# Side-chain swaps in a nanobody against RsfS

The target is the ribosomal silencing factor RsfS from an unclassified Candidatus Margulisiibacteriota bacterium: MLKTEELIEIITNEAEALKANEIEVYDVSKQSNIVDYFIICSGTSNVHVESIANRISDKLREVHEKVSLDGTKSSKWIVIDVGPVMVHVMGVEERSKYNLEQIWKNSSIIYH

The starting binder is a nanobody, numbered sequentially along its chain: EVQLVESGGGLVQAGGSLRLSCVASGILFGVGLMAWYRQPPGNERDWVATILYGVTDYADSVKGRFTVSRDNAKNTLYLQMNSLEPEDTATYYCWDGGEEIWGQGTLVTVSS

The two are predicted to dock like this:
């Protein structure tokens, strides 16, 4: 099991490789007893969202991390559960619609 | 198909407390975003509180008085409402962001 910092680095690198938009990492460990970090990024289409999510999950599985994926019916929002890290890959419209950054506005941004 | 069922509403005197429950039928595998909304009589539906993996946010009007929480093992979302005021009178709705579904609502009436 990799250190959380290594997980974050892998995830952000793979998202960048697929040109995910607005990649951000939030430390939510003071607000949540379930996860330590949220990573959020955007895709410009359902296919792009799926590609980003699959790229990340495939890479994490290559390094022997257990990951779980869940998502919306339309694949406009995919969640990757990597234990202490939760990744949200969202369509640009979905990200704006739900404005998840408001929920963690009091969290420390540690990337980008 | 997942359905949300609210309960716990009723008549309460100002200053009192109520705990609302929202039980998801079936297996709720979503993005984890859930919220409470309320619709005062003759008014539009207003946001009350949101929860995402233990991170919470509240409308200013209920901050400090209401607490949202979630029991994942029971697929249940809770809203603990304390120090109730007559302006809290409304039908309260549970909402799941991933499935974009609403419950049927539970009426809360706060008498002065």
């Amino acid at each position: 099991m990799l250190k959380t910092e290594e997980l974050i680095e892998i995830i952000t690198n793979e998202a960048e490789a697929l040109k995910a938009n607005e990649i951000e990492v939030y430390d939510v460990s003071k607000q949540s007893n379930i996860v330590d970090y949220f990573i959020i990024c955007s895709g410009t289409s359902n296919v792009h969202v799926e590609s980003i999510a699959n790229r990340i999950s495939d890479k994490l599985r290559e390094v022997h991390e257990k990951v779980s994926l869940d998502g919306t019916k339309s694949s406009k929002w995919i969640v990757i559960d990597v234990g202490p890290v939760m990744v949200h890959v969202m369509g640009v419209e979905e990200r704006s619609k739900y404005n998840l950054e408001q929920i963690w506005k009091n969290s420390s941004i540690i990337y980008h | 198909e997942v359905q949300l069922v609210e309960s716990g509403g009723g008549l309460v005197q100002a200053g009192g407390s109520l705990r609302l429950s929202c039980v998801a039928s079936g297996i709720l595998f979503g993005v984890g975003l859930m919220a409470w909304y309320r619709q005062p009589p003759g008014n539009e539906r207003d946001w009350v509180a949101t929860i995402l993996y233990g991170v919470t946010d509240y409308a200013d009007s209920v901050k400090g008085r209401f607490t949202v929480s979630r029991d994942n093992a029971k697929n249940t979302l809770y809203l603990q409402m304390n120090s109730l005021e007559p302006e809290d009178t409304a039908t309260y709705y549970c909402w799941d962001g991933g499935e974009e579904i609403w419950g049927q609502g539970t009426l809360v009436t706060v008498s002065s």

The site spans strand, helix and loop residues. The binder's CDR1 loop lies against target Asp70, Trp77 and Val79, CDR2 reaches a largely hydrophobic patch around Phe38, Met86 and Ile103, and CDR3 meets Tyr98. All structures and binding effects here are computed, not observed. The starting design is the first running best.

## 1. Y53V, G54L and T56W

In CDR2, binder Tyr53 packs against target Phe38 and Met86, and its backbone hydrogen-bonds to Ser32. Binder Gly54 and Thr56 only graze the target. The variant is predicted to bind far less tightly than the running best. No reliable pose emerges, but losing the ring while enlarging its neighbors may spoil the loop's fit.

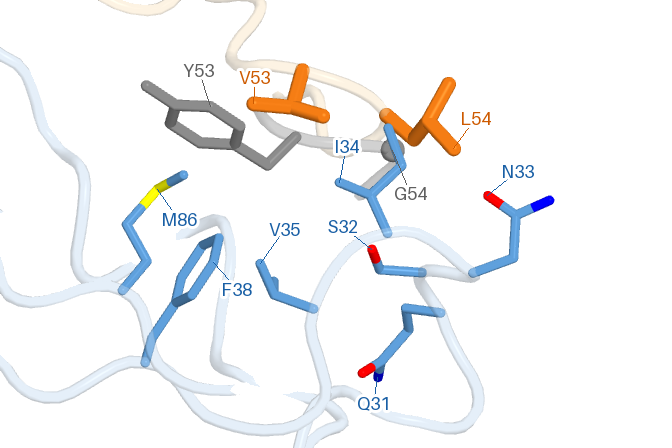
Y53V and G54L near target Ser32, Phe38 and Met86, with old side chains gray, new ones orange and target residues blue. Here and below, any dashes link polar atoms that lie close in one sampled model; the description keeps to bonds found in a majority of the models.

## 2. L33Y and G97A

Binder Leu33 in CDR1 rests on target Trp77, Tyr98 and Leu100, while Gly97 in CDR3 brushes Tyr98. For this pair, predicted binding is much higher. Binder Tyr33 keeps leucine's partners and adds Ile103, and Ala97 packs against target Tyr98. The ring and methyl probably cover this hydrophobic surface more fully, though their shares cannot be separated. Both swaps carry forward.

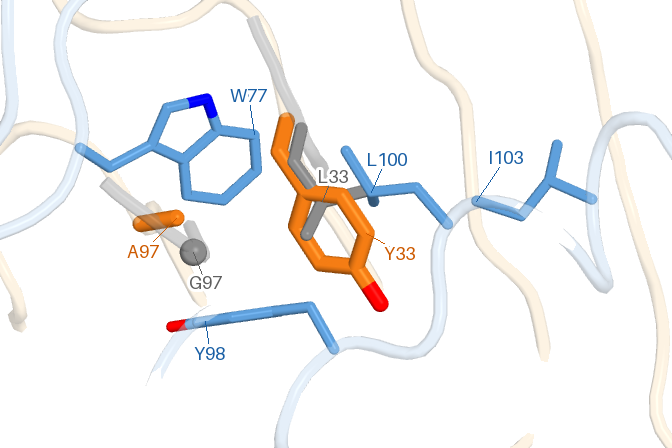
L33Y and G97A beside target Trp77, Tyr98, Leu100 and Ile103.

## 3. F29R, V31Y and D57Q

Binder Phe29 skims target Asp70, and Val31 sits against Gly71, Thr72, Trp77 and Val79. Binder Asp57 touches target Ile103 and forms a salt bridge with Lys105. The model says these swaps greatly weaken the interface. Arg29 makes only glancing contact, Tyr31 loses target Gly71, and neutral Gln57 gives up the salt bridge. The lost charge pair and a bulky ring at 31 are both plausible causes.

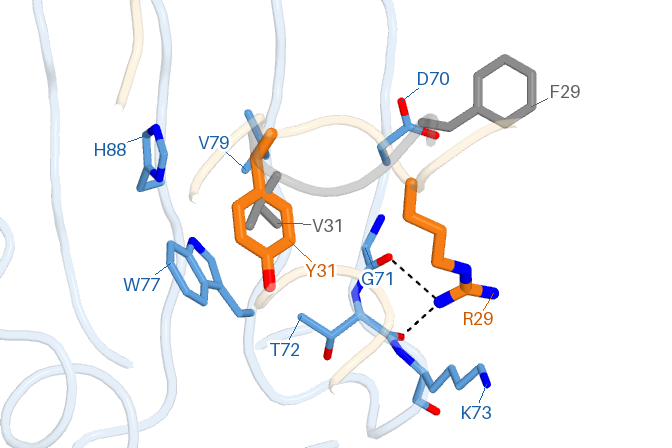
V31Y and F29R near target Gly71, Thr72, Trp77 and Val79.

## 4. F29S, G30S and Y58A

Binder Gly30 hydrogen-bonds to target Asp70 through its backbone. Binder Phe29 hardly meets Asp70, and Tyr58 has no lasting contact. By the model's reckoning, this variant is a stronger binder than the running best. Ser30 adds packing and a second hydrogen bond to Asp70, while Ser29 and Ala58 stay peripheral. A hydroxyl suits a carboxylate and may help, but shedding two aromatic rings could also matter. All three swaps carry forward.

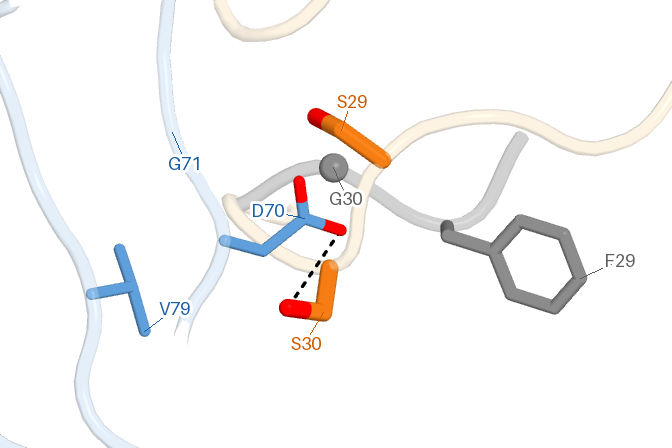
G30S and F29S near target Asp70 and Gly71, with the old binder laid onto the new pose.

## 5. V31L, G54R and D57T

Binder Val31 contacts target Gly71, Trp77 and Val79, Gly54 grazes Ile34, and Asp57 pairs with Lys105. The modelled complex is bound far less tightly than the running best. Leu31 loses target Gly71, Arg54 reaches Asn33 and Ile34, and Thr57 trades the salt bridge for packing on Ile103. Binder Tyr53 also loses its backbone bond to target Ser32, suggesting that CDR2 is displaced.

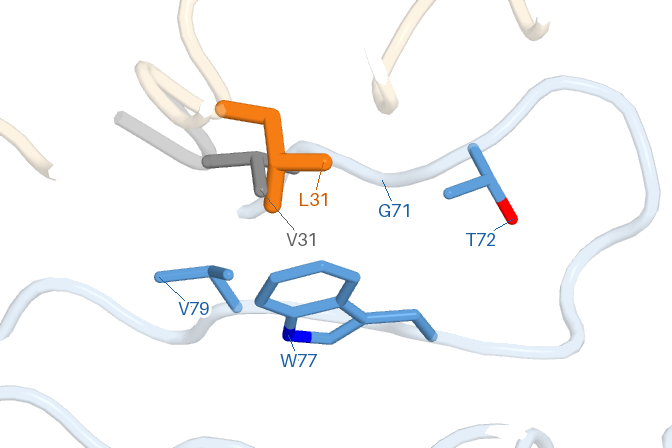
V31L beside target Gly71, Trp77 and Val79.

## 6. S29Y, S30G and E99D

Binder Ser30 holds target Asp70 through both backbone and side chain. Binder Ser29 lightly touches Asp70 and Gly71, and Glu99 brushes Lys73. For this variant, computed binding is much lower. Gly30 keeps only the backbone bond, while Tyr29 and Asp99 remain marginal. The missing hydroxyl may contribute, but the contacts do not clearly explain so large a drop.

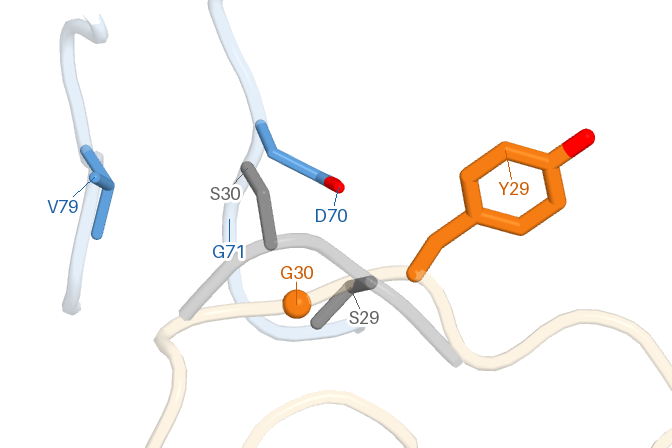
S30G and S29Y near target Asp70 and Gly71.

## 7. Y53M and D57Y

Binder Tyr53 now nestles among target Ile34, Val35, Phe38, Met86, His88 and Trp104, hydrogen-bonding to His88 and Ser32. Binder Asp57 pairs with target Lys105. The model says these swaps weaken the interface. Met53 keeps much of the packing and the Ser32 bond but loses His88 and Trp104, and Tyr57 leans on Ile103. Hydrophobic contact apparently does not make up for the lost hydrogen bond and salt bridge.

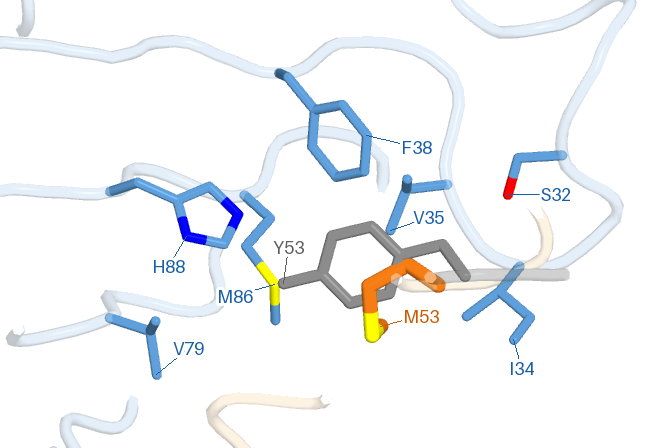
Y53M among target Val35, Phe38, Met86 and His88.

## 8. S30T, G54S and A97T

Binder Ser30 bonds to target Asp70, Gly54 skims Ile34, and Ala97 lies against Trp77 and Tyr98. By the model's reckoning, this variant is a far weaker binder than the running best. Both threonines keep their predecessors' contacts, and Ser54 gains nothing firm. However, binder Tyr53 loses target Ser32 and Val35, and Leu52 loses Ile103. This echoes the variant with Arg54, hinting that the loop needs glycine's backbone freedom.

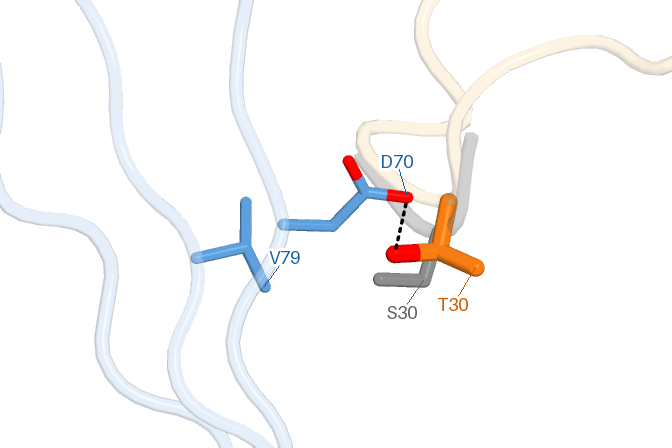
S30T beside target Asp70 and Val79.

## 9. Y53F, G98S and E100H

Binder Tyr53 fills the Phe38 patch and hydrogen-bonds to target His88. In CDR3, binder Gly98 grazes target Gly71 and Thr72, while Glu100 touches Thr72 near the like charge of Glu94. The variant is predicted to bind far less tightly than the running best, and it has no dependable pose. Phenylalanine lacks the hydroxyl to bond with His88, but either CDR3 swap could also be responsible.

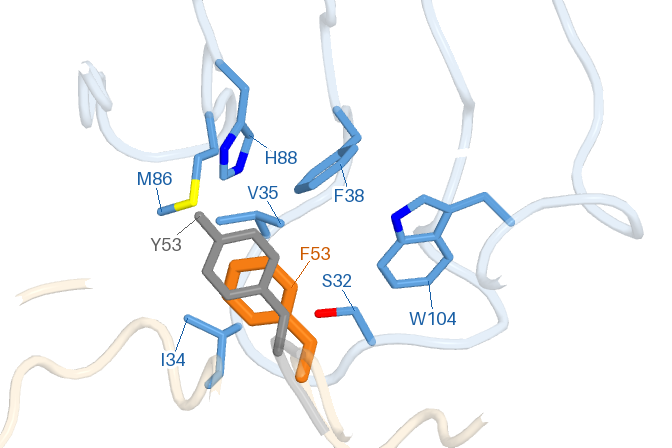
Y53F near target Phe38, Met86, His88 and Trp104.

## 10. V31I, M34Q and T56A

Binder Val31 packs against target Gly71, Trp77 and Val79, whereas Met34 and Thr56 make no persistent contact. For this variant, predicted binding is higher. Ile31 keeps the same partners, Gln34 and Ala56 stay clear of the target, and binder Ser30 retains only its backbone bond to Asp70. The contacts do not account for the gain. All three swaps carry forward.

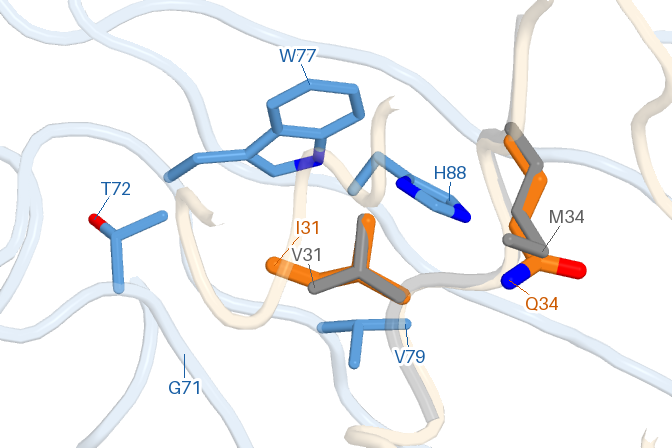
V31I and M34Q, with target Gly71, Trp77 and Val79.

## 11. Y33W, Y53D and A97E

Binder Tyr33 and Ala97 cover target Trp77 and Tyr98, with Tyr33 also on Leu100. Binder Tyr53 occupies the Phe38 patch. The model says these swaps severely weaken the interface, and it cannot place the binder with confidence. Carboxylates are costly to bury against hydrophobic surfaces, a likely problem at 53 and 97, and Trp33 may be too large.

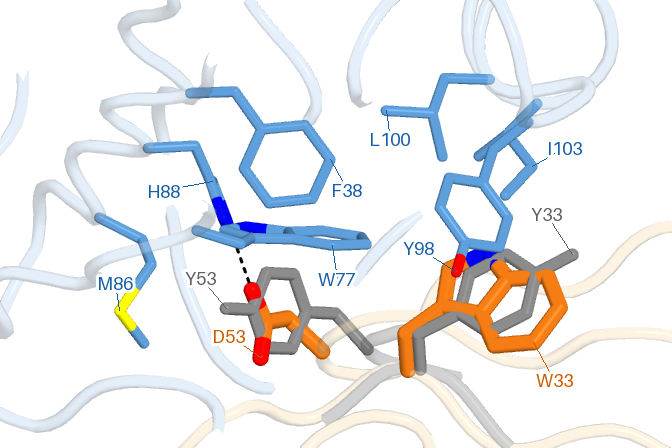
Y53D and Y33W near target Phe38, Trp77, His88 and Tyr98.

## 12. S29R and L52A

Binder Ser29 just reaches target Asp70, and Leu52 presses against Ile103 and Trp104. By the model's reckoning, this variant is a weaker binder than the running best. Arg29 gains target Thr72 and Lys73, but Ala52 only skims Ile103, and binder Tyr53 loses its hydrogen bond to His88. The lost CDR2 packing probably outweighs the new contacts at the edge.

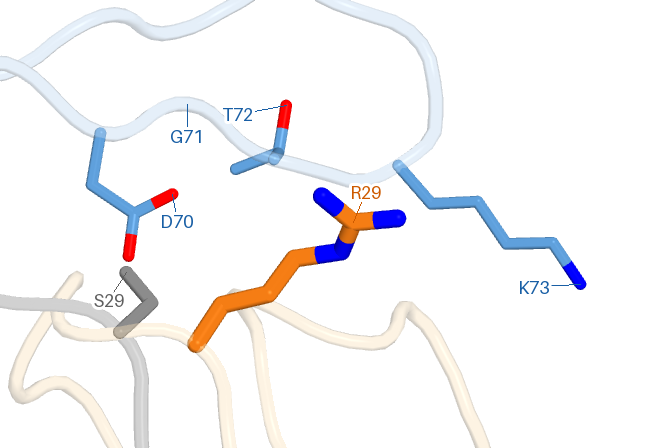
S29R beside target Asp70, Thr72 and Lys73.

## 13. S30G and I31V

Binder Ser30 bonds to target Asp70 through its backbone, and Ile31 contacts Gly71, Trp77 and Val79. The modelled complex is bound about as tightly as the running best. Gly30 and Val31, both starting residues, preserve these contacts. The serine hydroxyl and isoleucine's extra carbon therefore seem to add little together in this background. The running best is retained.

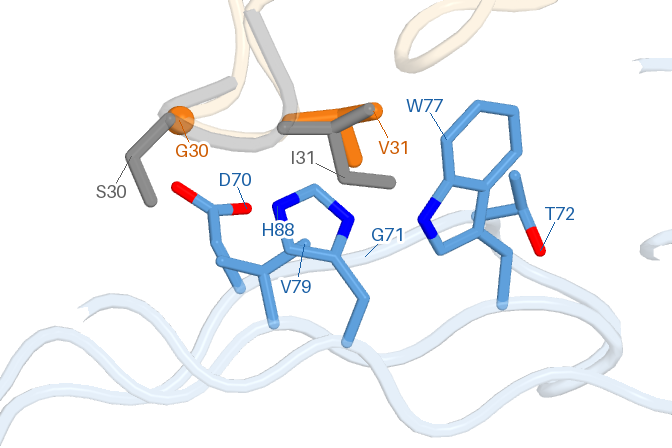
I31V and S30G near target Asp70, Gly71, Trp77 and Val79.

## 14. L52T, G54F and E100N

Binder Leu52 rests on target Ile103 and Trp104, and Gly54 brushes Ile34. Binder Glu100 touches target Thr72 and now forms a salt bridge with Lys76, though Glu94 remains close. For this variant, computed binding is much lower. With no trustworthy pose, the likely causes are a smaller, polar residue at 52, the loss of glycine at 54 and the missing charge at 100.

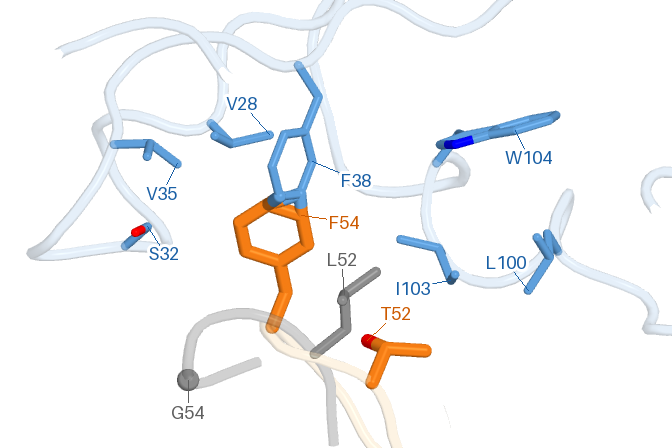
G54F and L52T near target Ser32, Phe38, Ile103 and Trp104.

## 15. S29I and I31L

Binder Ser29 grazes target Asp70, while Ile31 sits against Gly71, Trp77 and Val79. The model says this pair greatly weakens the interface. Ile29 makes no stable contact, and Leu31 again loses target Gly71. The hydrogen bonds from binder Ser30 to target Asp70 and from binder Trp95 to target Tyr98 also disappear. Position 31 may need a side chain that branches next to the backbone, as valine and isoleucine do, although Ile29 could share the blame.

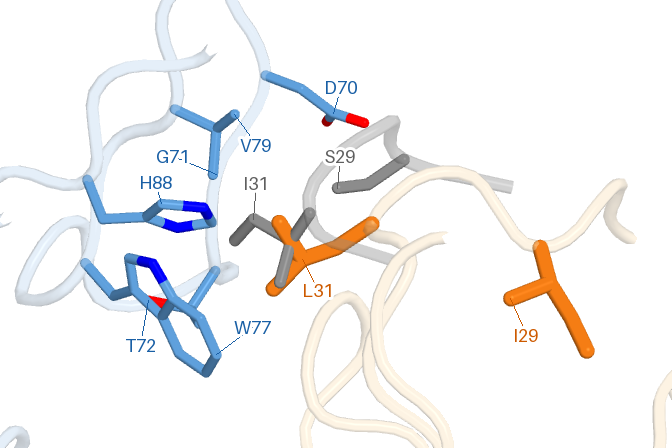
I31L and S29I near target Asp70, Gly71, Trp77 and Val79.

## 16. Y33N, T50S and Y53L

Binder Tyr33 covers target Trp77, Tyr98 and Leu100, Tyr53 fills the patch at Phe38 and His88, and Thr50 skims Ile103. By the model's reckoning, this variant is a far weaker binder than the running best. Its pose is unresolved, but removing both rings probably strips packing from two parts of the site at once.

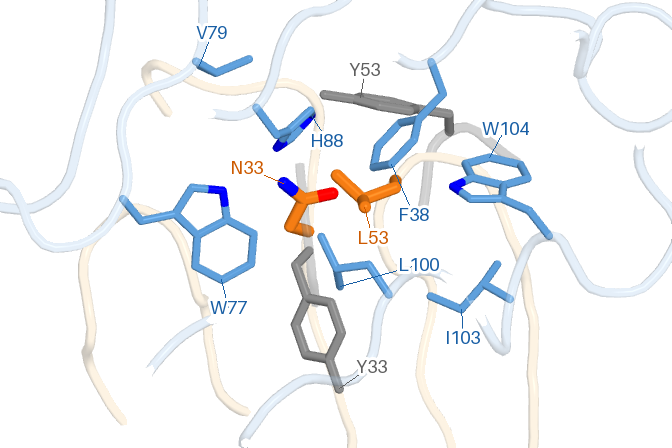
Y53L and Y33N near target Phe38, Trp77 and His88, with the variant laid onto the earlier design's pose.

## The final design

The best design overall is variant 10, which carries F29S, G30S, V31I, L33Y, M34Q, T56A, Y58A and G97A. It has a confidently modelled interface and is predicted to bind far more strongly than the start.

Its sequence is: EVQLVESGGGLVQAGGSLRLSCVASGILSSIGYQAWYRQPPGNERDWVATILYGVADAADSVKGRFTVSRDNAKNTLYLQMNSLEPEDTATYYCWDAGEEIWGQGTLVTVSS

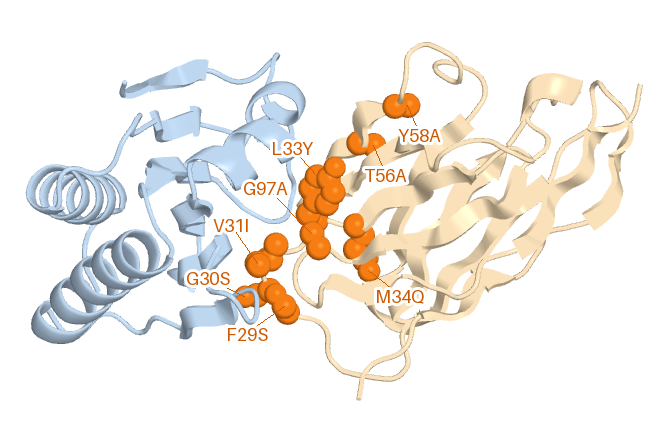
The final complex, with the target pale blue, the binder pale orange and side chains that differ from the start as orange spheres.

## What the target wants from a binder

The predictions favor two hydrophobic contact areas, although swaps always came in groups, so each preference is an inference. In the first, binder Tyr33 and a small, nonpolar Ala97 cover target Trp77 and Tyr98. Valine or isoleucine at binder position 31 fits against target Gly71, Trp77 and Val79. In the second, binder Leu52 and Val55 pack against target Ile103 and Trp104, while Tyr53 supplies a ring for the Phe38 patch and a hydroxyl for His88.

Around these areas, the predictions favor serine or glycine at binder position 30, whose backbone bonds to target Asp70, and glycine at 54. They also favor keeping binder Asp57 and Glu100 opposite target Lys105 and Lys76. They argue against replacing Tyr53 or Gly54, shrinking Leu52, putting leucine or tyrosine at 31, or burying charge in either hydrophobic area.